Antibody Fv mutations against a DUF4304 domain-containing protein

The target was a DUF4304 domain-containing protein from Bacteroidota.

Target sequence (residues cited without a prefix): MTNQEFKEELDRLLKPHGFKKKGNKWTAETEELEKVIYLQKSDYSNRYYLNYGYNFKDLDYKEVSMHIWNRLGSKKRKERKLIFDTLDLTNSMDKTVRNRNTEYFVNDLLLPVINSINTKTDIVKHLESRSHLNNVFLPVKKHLNLENAENTNYNTTYKQYGLRALCKGLCNFMKSAKSF

Starting Fv (heavy chain H:, light chain L:, each numbered sequentially): VH: DVQLQESGPSLVKPSQTLSLTCSVTGDSIGTGFWSWIRKFPGNRLEYMGYVLYTGITSYNPSLKSRISITRDTSKNQYYLDLNSVTTEDTATYYCANYSLYYWGQGTLVTVSA VL: DIVLTQSPATLSVTPGNSVSLSCRASQSINKVLHWYQQKSHESPRLLIKAADTLESGIPSRFSGSGSGTDFTLSINSVETEDFGMYFCQQSYTSLRTFGGGTKLEIK

Folding the sequences together gives this model.
Amino acid sequence: MTNQEFKEELDRLLKPHGFKKKGNKWTAETEELEKVIYLQKSDYSNRYYLNYGYNFKDLDYKEVSMHIWNRLGSKKRKERKLIFDTLDLTNSMDKTVRNRNTEYFVNDLLLPVINSINTKTDIVKHLESRSHLNNVFLPVKKHLNLENAENTNYNTTYKQYGLRALCKGLCNFMKSAKSF
Amino acid sequence: DVQLQESGPSLVKPSQTLSLTCSVTGDSIGTGFWSWIRKFPGNRLEYMGYVLYTGITSYNPSLKSRISITRDTSKNQYYLDLNSVTTEDTATYYCANYSLYYWGQGTLVTVSA
Amino acid sequence: DIVLTQSPATLSVTPGNSVSLSCRASQSINKVLHWYQQKSHESPRLLIKAADTLESGIPSRFSGSGSGTDFTLSINSVETEDFGMYFCQQSYTSLRTFGGGTKLEIK
């Protein structure tokens, strides 16, 4: 399966949800937000990551590509493997299998999250569910009146899985975001 | 062409487990995800849940304490178990593919003493 | 849960006339709405996907329109084989939901 064919399948799945494609990036808008889905290619191989996030229309902060960002993942081991293997175009996965897997994680993992967030209030609720806000940019915290918010770590088991995946994703994303 | 067919008992007593099989021909359940839907008297349709070929499941929250969807890829079959049924579970049960394009013919299951 | 409200509940029509069936969503679902027909003793049949895309093999007298919360299924010049139940269904959220249906019957 070629990179172009994979991007076309993503576009087919995202278009009914109001996303418009430009290169490896899909955007949709609400009154307050720009929603972004970004297919990030690895620097070292024909593997991808799916990043998604939001830009506030009333915040001028152009140093980053996404004011709020996330990487598609899962705390369930079988789902993490499914996502990783499907986004790895170096492997021999059959095209039909890759398309069905892509349809699953786009429709049932990615889009439900993205479709639930349409306002600044939704973003604040999302951030309150995180174990910490250390990866939230200061201009964004100021914009949301969260600069003095207390960070707490009460979900130890869940945090251990999420922290390892977050550290990998955040490091790569921050490098990519600065190079936009 | 892809065909789905439900099989199982047509009568189940209250408090028992309702168990149905979906047999699939013309496609492999070794890819994608496979669904159960039911239609109540009065024409209300309810999406019950699905099983992914890997064994991952997703259930309607209204059912999640009672429902189990499983598969056997070697038989090309997937299954519905609904525990602790009541007369309110009387419905026509359908299996369907991931896009809800191919549906089985449906099987009426009556729950009564 | 996204509630889909179909109206009217029953629509009586003389063959040859045209009709429109309504589906309203409790929140915006963009174009992620599908239309099904179900005749007596049959399984549901997909007619329209993504609000306005006619499925292969479905007669061109069927059409769909709408985006956001308001959706319409139109049947131009109803034929006798068109009588039955019509359901809308959304896939915008992971919990798929159906409308309550519209019964299309002969006048």

Every structure and binding outcome described here was predicted by computation, not measured.

The first design, H:Y98->K, gave a large predicted loss against the starting Fv. The tyrosine, in CDR-H3, had rested against the target's E103, and with lysine there the Fv could no longer be placed reliably on the target. A positive charge near a glutamate might look attractive, but the result suggested that a thin, flexible chain could not stand in for the broad aromatic ring. The starting Fv remained the current lead.

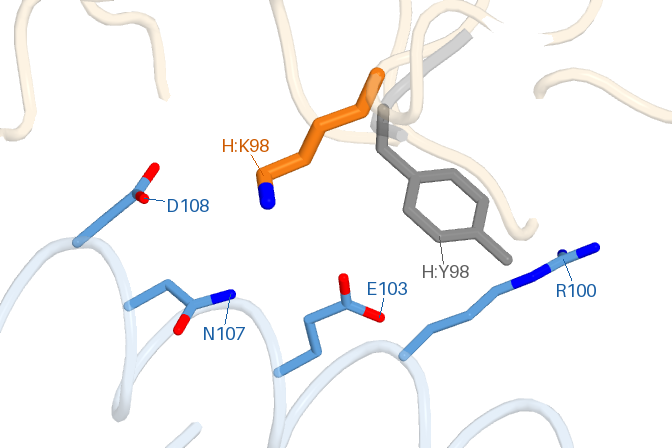
H:Y98->K, with the old side chain in gray, the new one in orange and target residues R100, E103, N107 and D108 in blue. These views use one predicted model apiece and draw its polar contacts as dashes; the text counts only contacts that most of the models share.

With H:T31->A + H:I56->L, computed binding went down. In CDR-H1, H:T31 had lain against V97 and hydrogen-bonded to R100; alanine made a backbone hydrogen bond to R100 but lost the V97 contact. In CDR-H2, leucine at H:56 met K78 and E79 just as isoleucine had. The missing V97 contact was a plausible cause, but the different branching of leucine could also have mattered, and neither mutation was tested alone. Both were dropped.

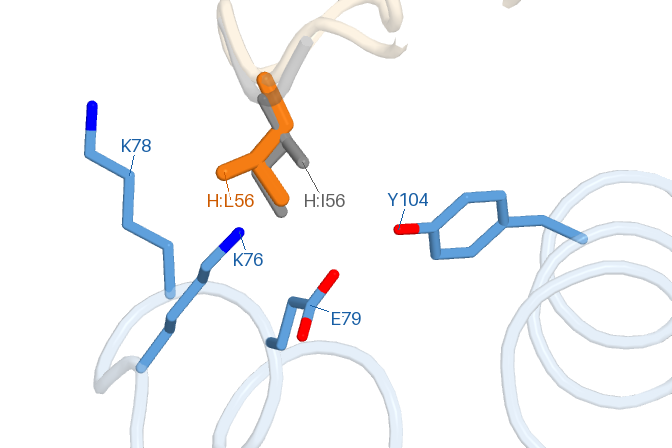
H:I56->L beside target residues K76, K78, E79 and Y104.

Predicted affinity decreased sharply for L:R96->H. This CDR-L3 arginine had formed a salt bridge with D108, and the histidine variant yielded no dependable model of the complex. Histidine is shorter and mostly uncharged at neutral pH, so it probably lacked both the reach and the charge to pair with the aspartate. The arginine was retained.

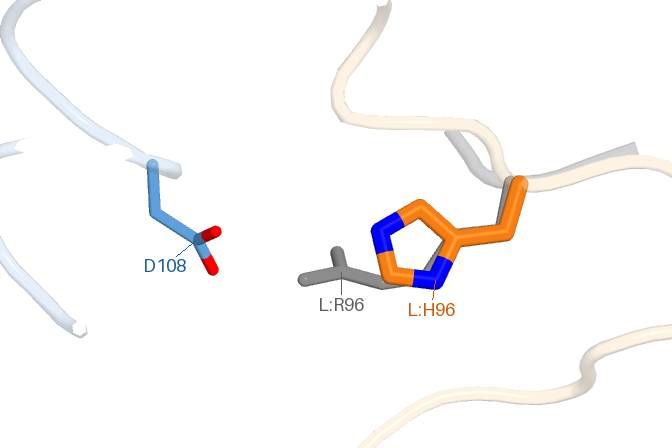
L:R96->H and the target's D108.

L:Y92->F, also in CDR-L3, left computed binding about the same. The tyrosine had packed against H17 and N115 and hydrogen-bonded to N115 through both backbone and side chain. Phenylalanine preserved the packing without those hydrogen bonds, which implied that the ring did most of the useful work. With no advantage to show, the mutation was not carried forward.

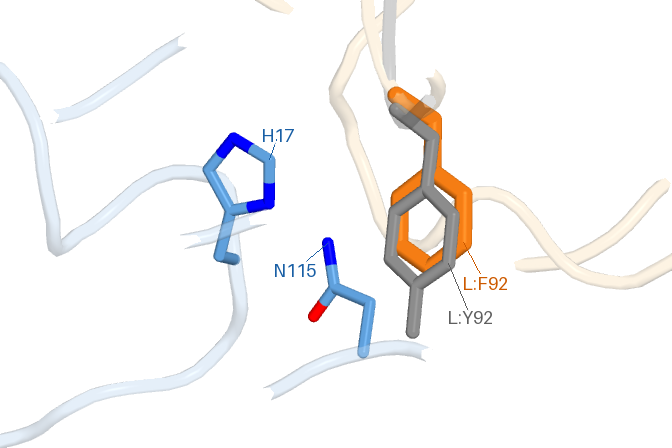
L:Y92->F with target residues H17 and N115.

At the same position, L:Y92->K was predicted to bind far worse than the current lead. Where tyrosine had covered H17 and N115, the lysine's contacts could not be read, because the placement of the Fv was too uncertain. Together with the phenylalanine result, this suggested that the site could spare the hydroxyl but needed a flat, uncharged ring. L:Y92 stayed.

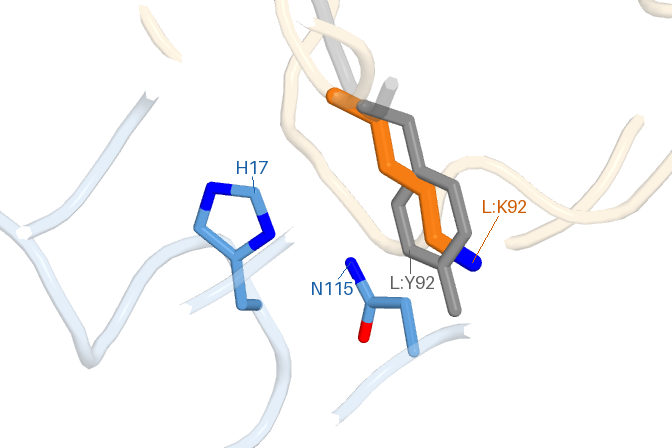
L:Y92->K with target residues H17 and N115.

The modelled interaction got much weaker with L:K31->Y in CDR-L1. The lysine had been linked to P16 by a hydrogen bond between the two backbones, and the tyrosine variant did not settle into a credible binding arrangement. A backbone bond does not call for any particular side chain, so the old contact did not explain the loss. The bulky ring may have crowded the interface or shifted the loop. The mutation was discarded.

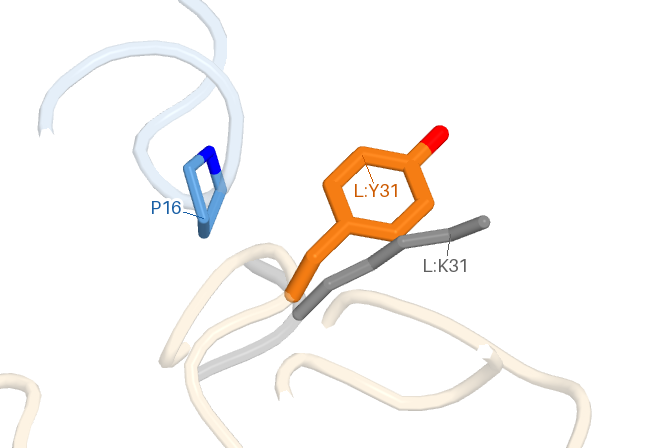
L:K31->Y next to the target's P16.

L:A50->V, in CDR-L2, made essentially no difference to predicted affinity. Alanine had only grazed P16, whereas the larger valine sat against it. Elsewhere, the backbone hydrogen bond from H:T54 to K78 disappeared. The two effects may have offset each other, or both may have been minor. The current lead kept its alanine.

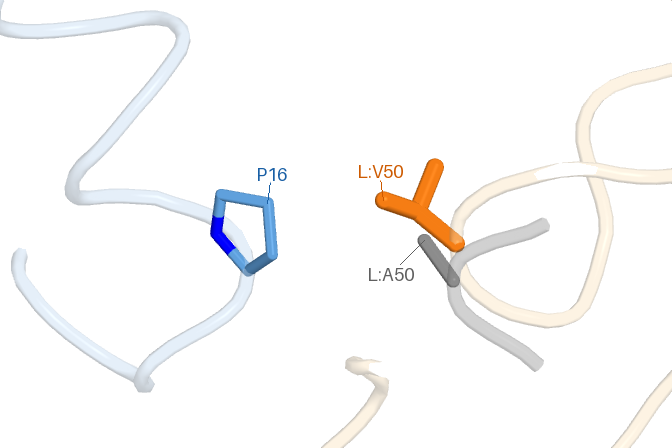
L:A50->V next to the target's P16.

The design carrying H:L52->R + L:S94->T produced a large predicted loss. H:L52, in CDR-H2, had packed against Y104, while L:S94, in CDR-L3, had made only glancing contact with D108 and P112. No trustworthy complex emerged for the pair. Putting a long, charged side chain in place of a leucine on an aromatic surface seemed the more disruptive change, but a contribution from the threonine could not be excluded. Neither mutation was kept.

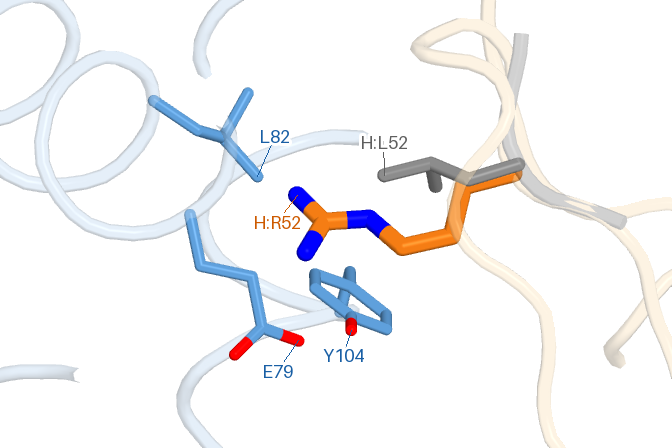
H:L52->R, with the variant superimposed on the earlier design's pose, among target residues E79, L82 and Y104.

H:F33->H, in CDR-H1, was predicted to bind better. Phenylalanine had leaned on Y104; histidine instead lay against R100 and hydrogen-bonded to N101. New packing also appeared between H:Y53 and V97, between H:Y98 and Y104, and between L:K31 and P16, although H:T31 lost a hydrogen bond to R100. Histidine keeps a flat ring while adding polar nitrogens, which probably suited this polar stretch of target helix, and the changes across both chains suggested that the whole Fv had reseated a little. This design became the current lead.

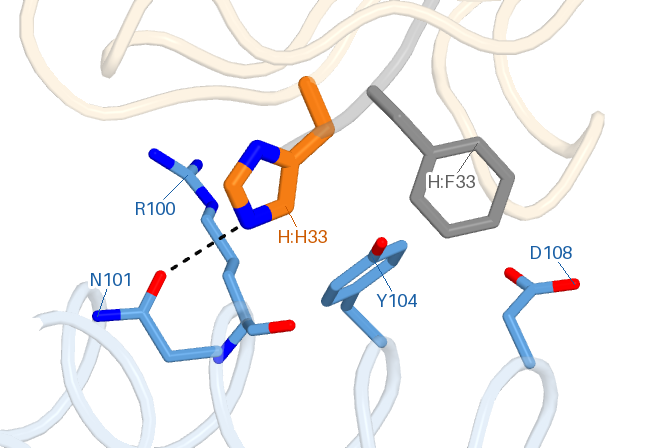
H:F33->H among target residues R100, N101, Y104 and D108.

On that background, H:I29->V + L:S94->R increased predicted affinity. Neither isoleucine nor valine at H:29, in CDR-H1, made lasting contact with the target. At L:94, the serine that had hardly reached D108 and P112 gave way to an arginine that packed against D108. A longer, positive side chain beside that aspartate was the likelier source of the gain, though an indirect effect of H:V29 on loop shape remained possible. Both mutations joined H:H33 in the current lead.

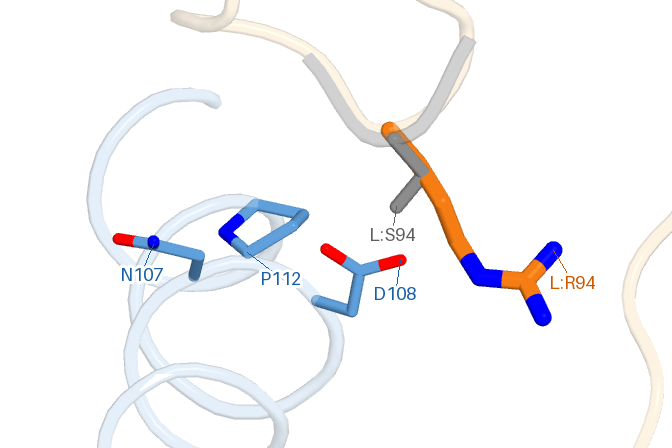
L:S94->R with target residues N107, D108 and P112.

Computed binding went down with L:K31->N. Asparagine kept both the backbone hydrogen bond to P16 and the packing that lysine now made there, so the contacts offered no explanation. Since tyrosine had also fared poorly at this position, the charge or flexibility of lysine may have been useful. The current lead was unchanged.

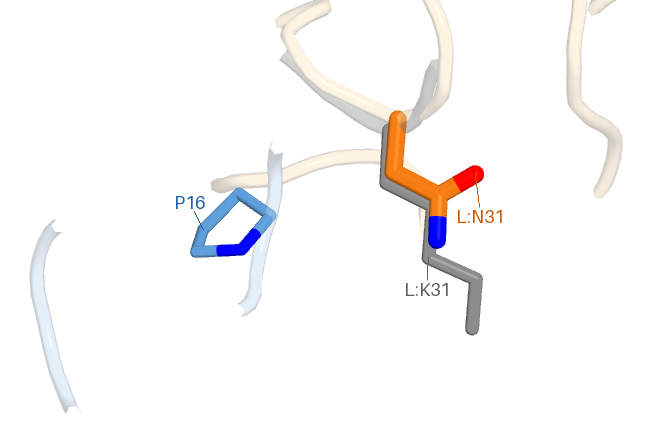
L:K31->N beside the target's P16.

For L:V32->L, in CDR-L1, the modelled interaction got far weaker. Leucine touched P16 and H17, as valine had, but the neighboring L:K31 no longer packed against P16. The longer side chain may have pushed the Fv loop away from the target loop, although the visible change was small for so large a loss. Valine was retained.

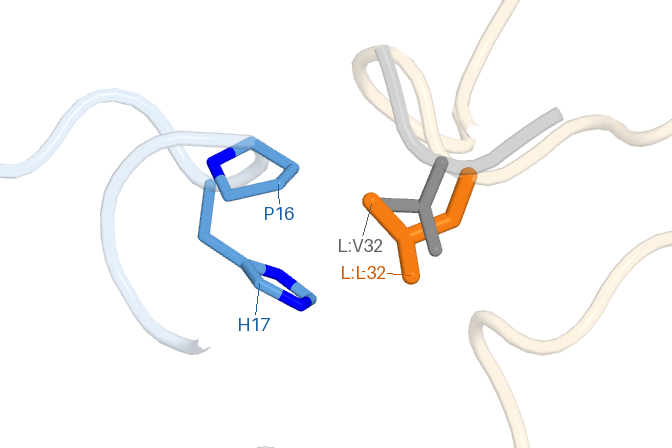
L:V32->L with target residues P16 and H17.

L:V32->T brought a predicted loss against the current lead, less severe than that of leucine. Threonine also maintained contact with P16 and H17, but L:Y92 lost its packing against H17. Threonine has nearly the shape of valine, with a hydroxyl in place of a methyl group. The two substitutions together suggested that this site preferred a side chain that was both compact and nonpolar, and valine again stayed.

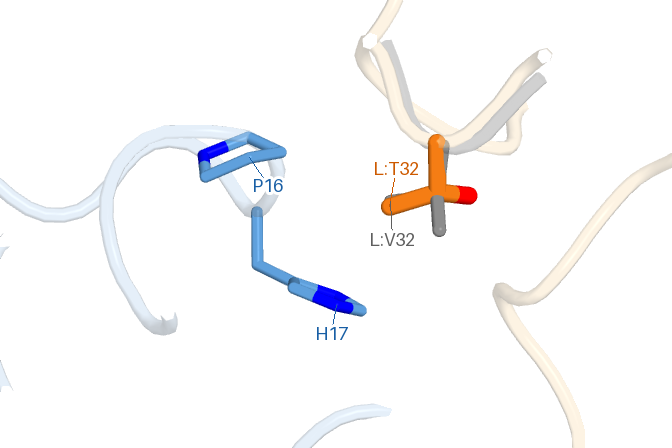
L:V32->T with target residues P16 and H17.

With H:T54->V, in CDR-H2, computed binding went up. In the current lead, the threonine had only brushed K78 and L82. Valine packed against L82, and the adjacent H:Y53 gained contact with that leucine too. Exchanging a hydroxyl for a methyl group presumably gave the nonpolar L82 a better-matched partner without adding much bulk. The mutation was kept.

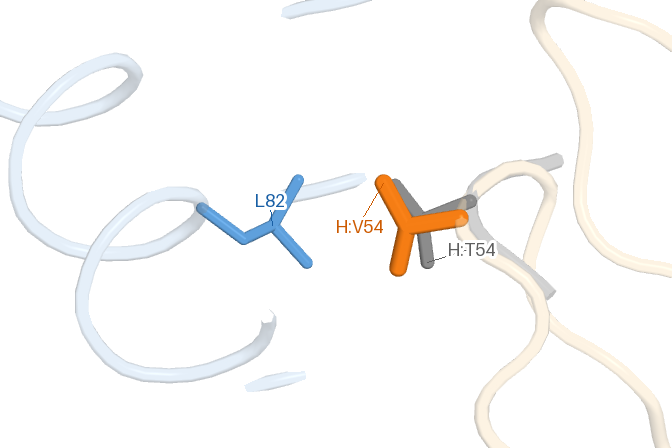
H:T54->V beside the target's L82.

The best design overall combined H:I29->V + H:F33->H + H:T54->V + L:S94->R. It was predicted to bind far better than the starting Fv, and its interface was modelled with confidence.

Final sequence: VH: DVQLQESGPSLVKPSQTLSLTCSVTGDSVGTGHWSWIRKFPGNRLEYMGYVLYVGITSYNPSLKSRISITRDTSKNQYYLDLNSVTTEDTATYYCANYSLYYWGQGTLVTVSA VL: DIVLTQSPATLSVTPGNSVSLSCRASQSINKVLHWYQQKSHESPRLLIKAADTLESGIPSRFSGSGSGTDFTLSINSVETEDFGMYFCQQSYTRLRTFGGGTKLEIK

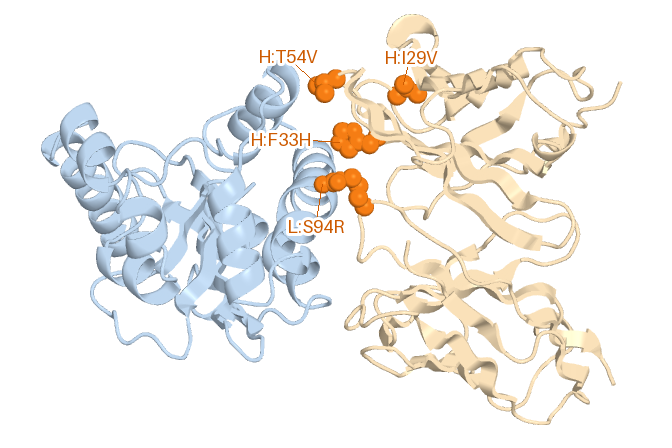
The whole final complex, with the target in pale blue, the Fv in pale orange and the side chains that differ from the start as orange spheres.

Taken together, the predictions favored a binder that covered the target's helical surface from V97 to D108 with rings and complementary charges. In the final model, D108 formed a salt bridge with L:R96 and hydrogen bonds with H:Y50 and H:Y98, while L:R94 bonded to its backbone and also lay against P112. R100 paired with the acidic H:D27. Y104 was surrounded by H:Y50, H:L52 and H:Y98, and N101 was hydrogen-bonded by H:Y53 and H:H33, a position where a polar ring did better than phenylalanine. Nearby, L82 favored a small nonpolar side chain at H:54. At the target's P16 and H17 loop, the preferred residues among those tried were lysine at L:31, valine at L:32 and either tyrosine or phenylalanine at L:92.

The predictions argued against trading the rings at H:98 or L:92 for lysine, replacing the L:R96 salt bridge with histidine, and making L:32 larger or more polar. Arginine at H:52 and alanine at H:31 were suspect as well, though each was seen only alongside another mutation. The framework residue L:K49 ended up close to the similarly charged R12, a possible repulsion that no design tested.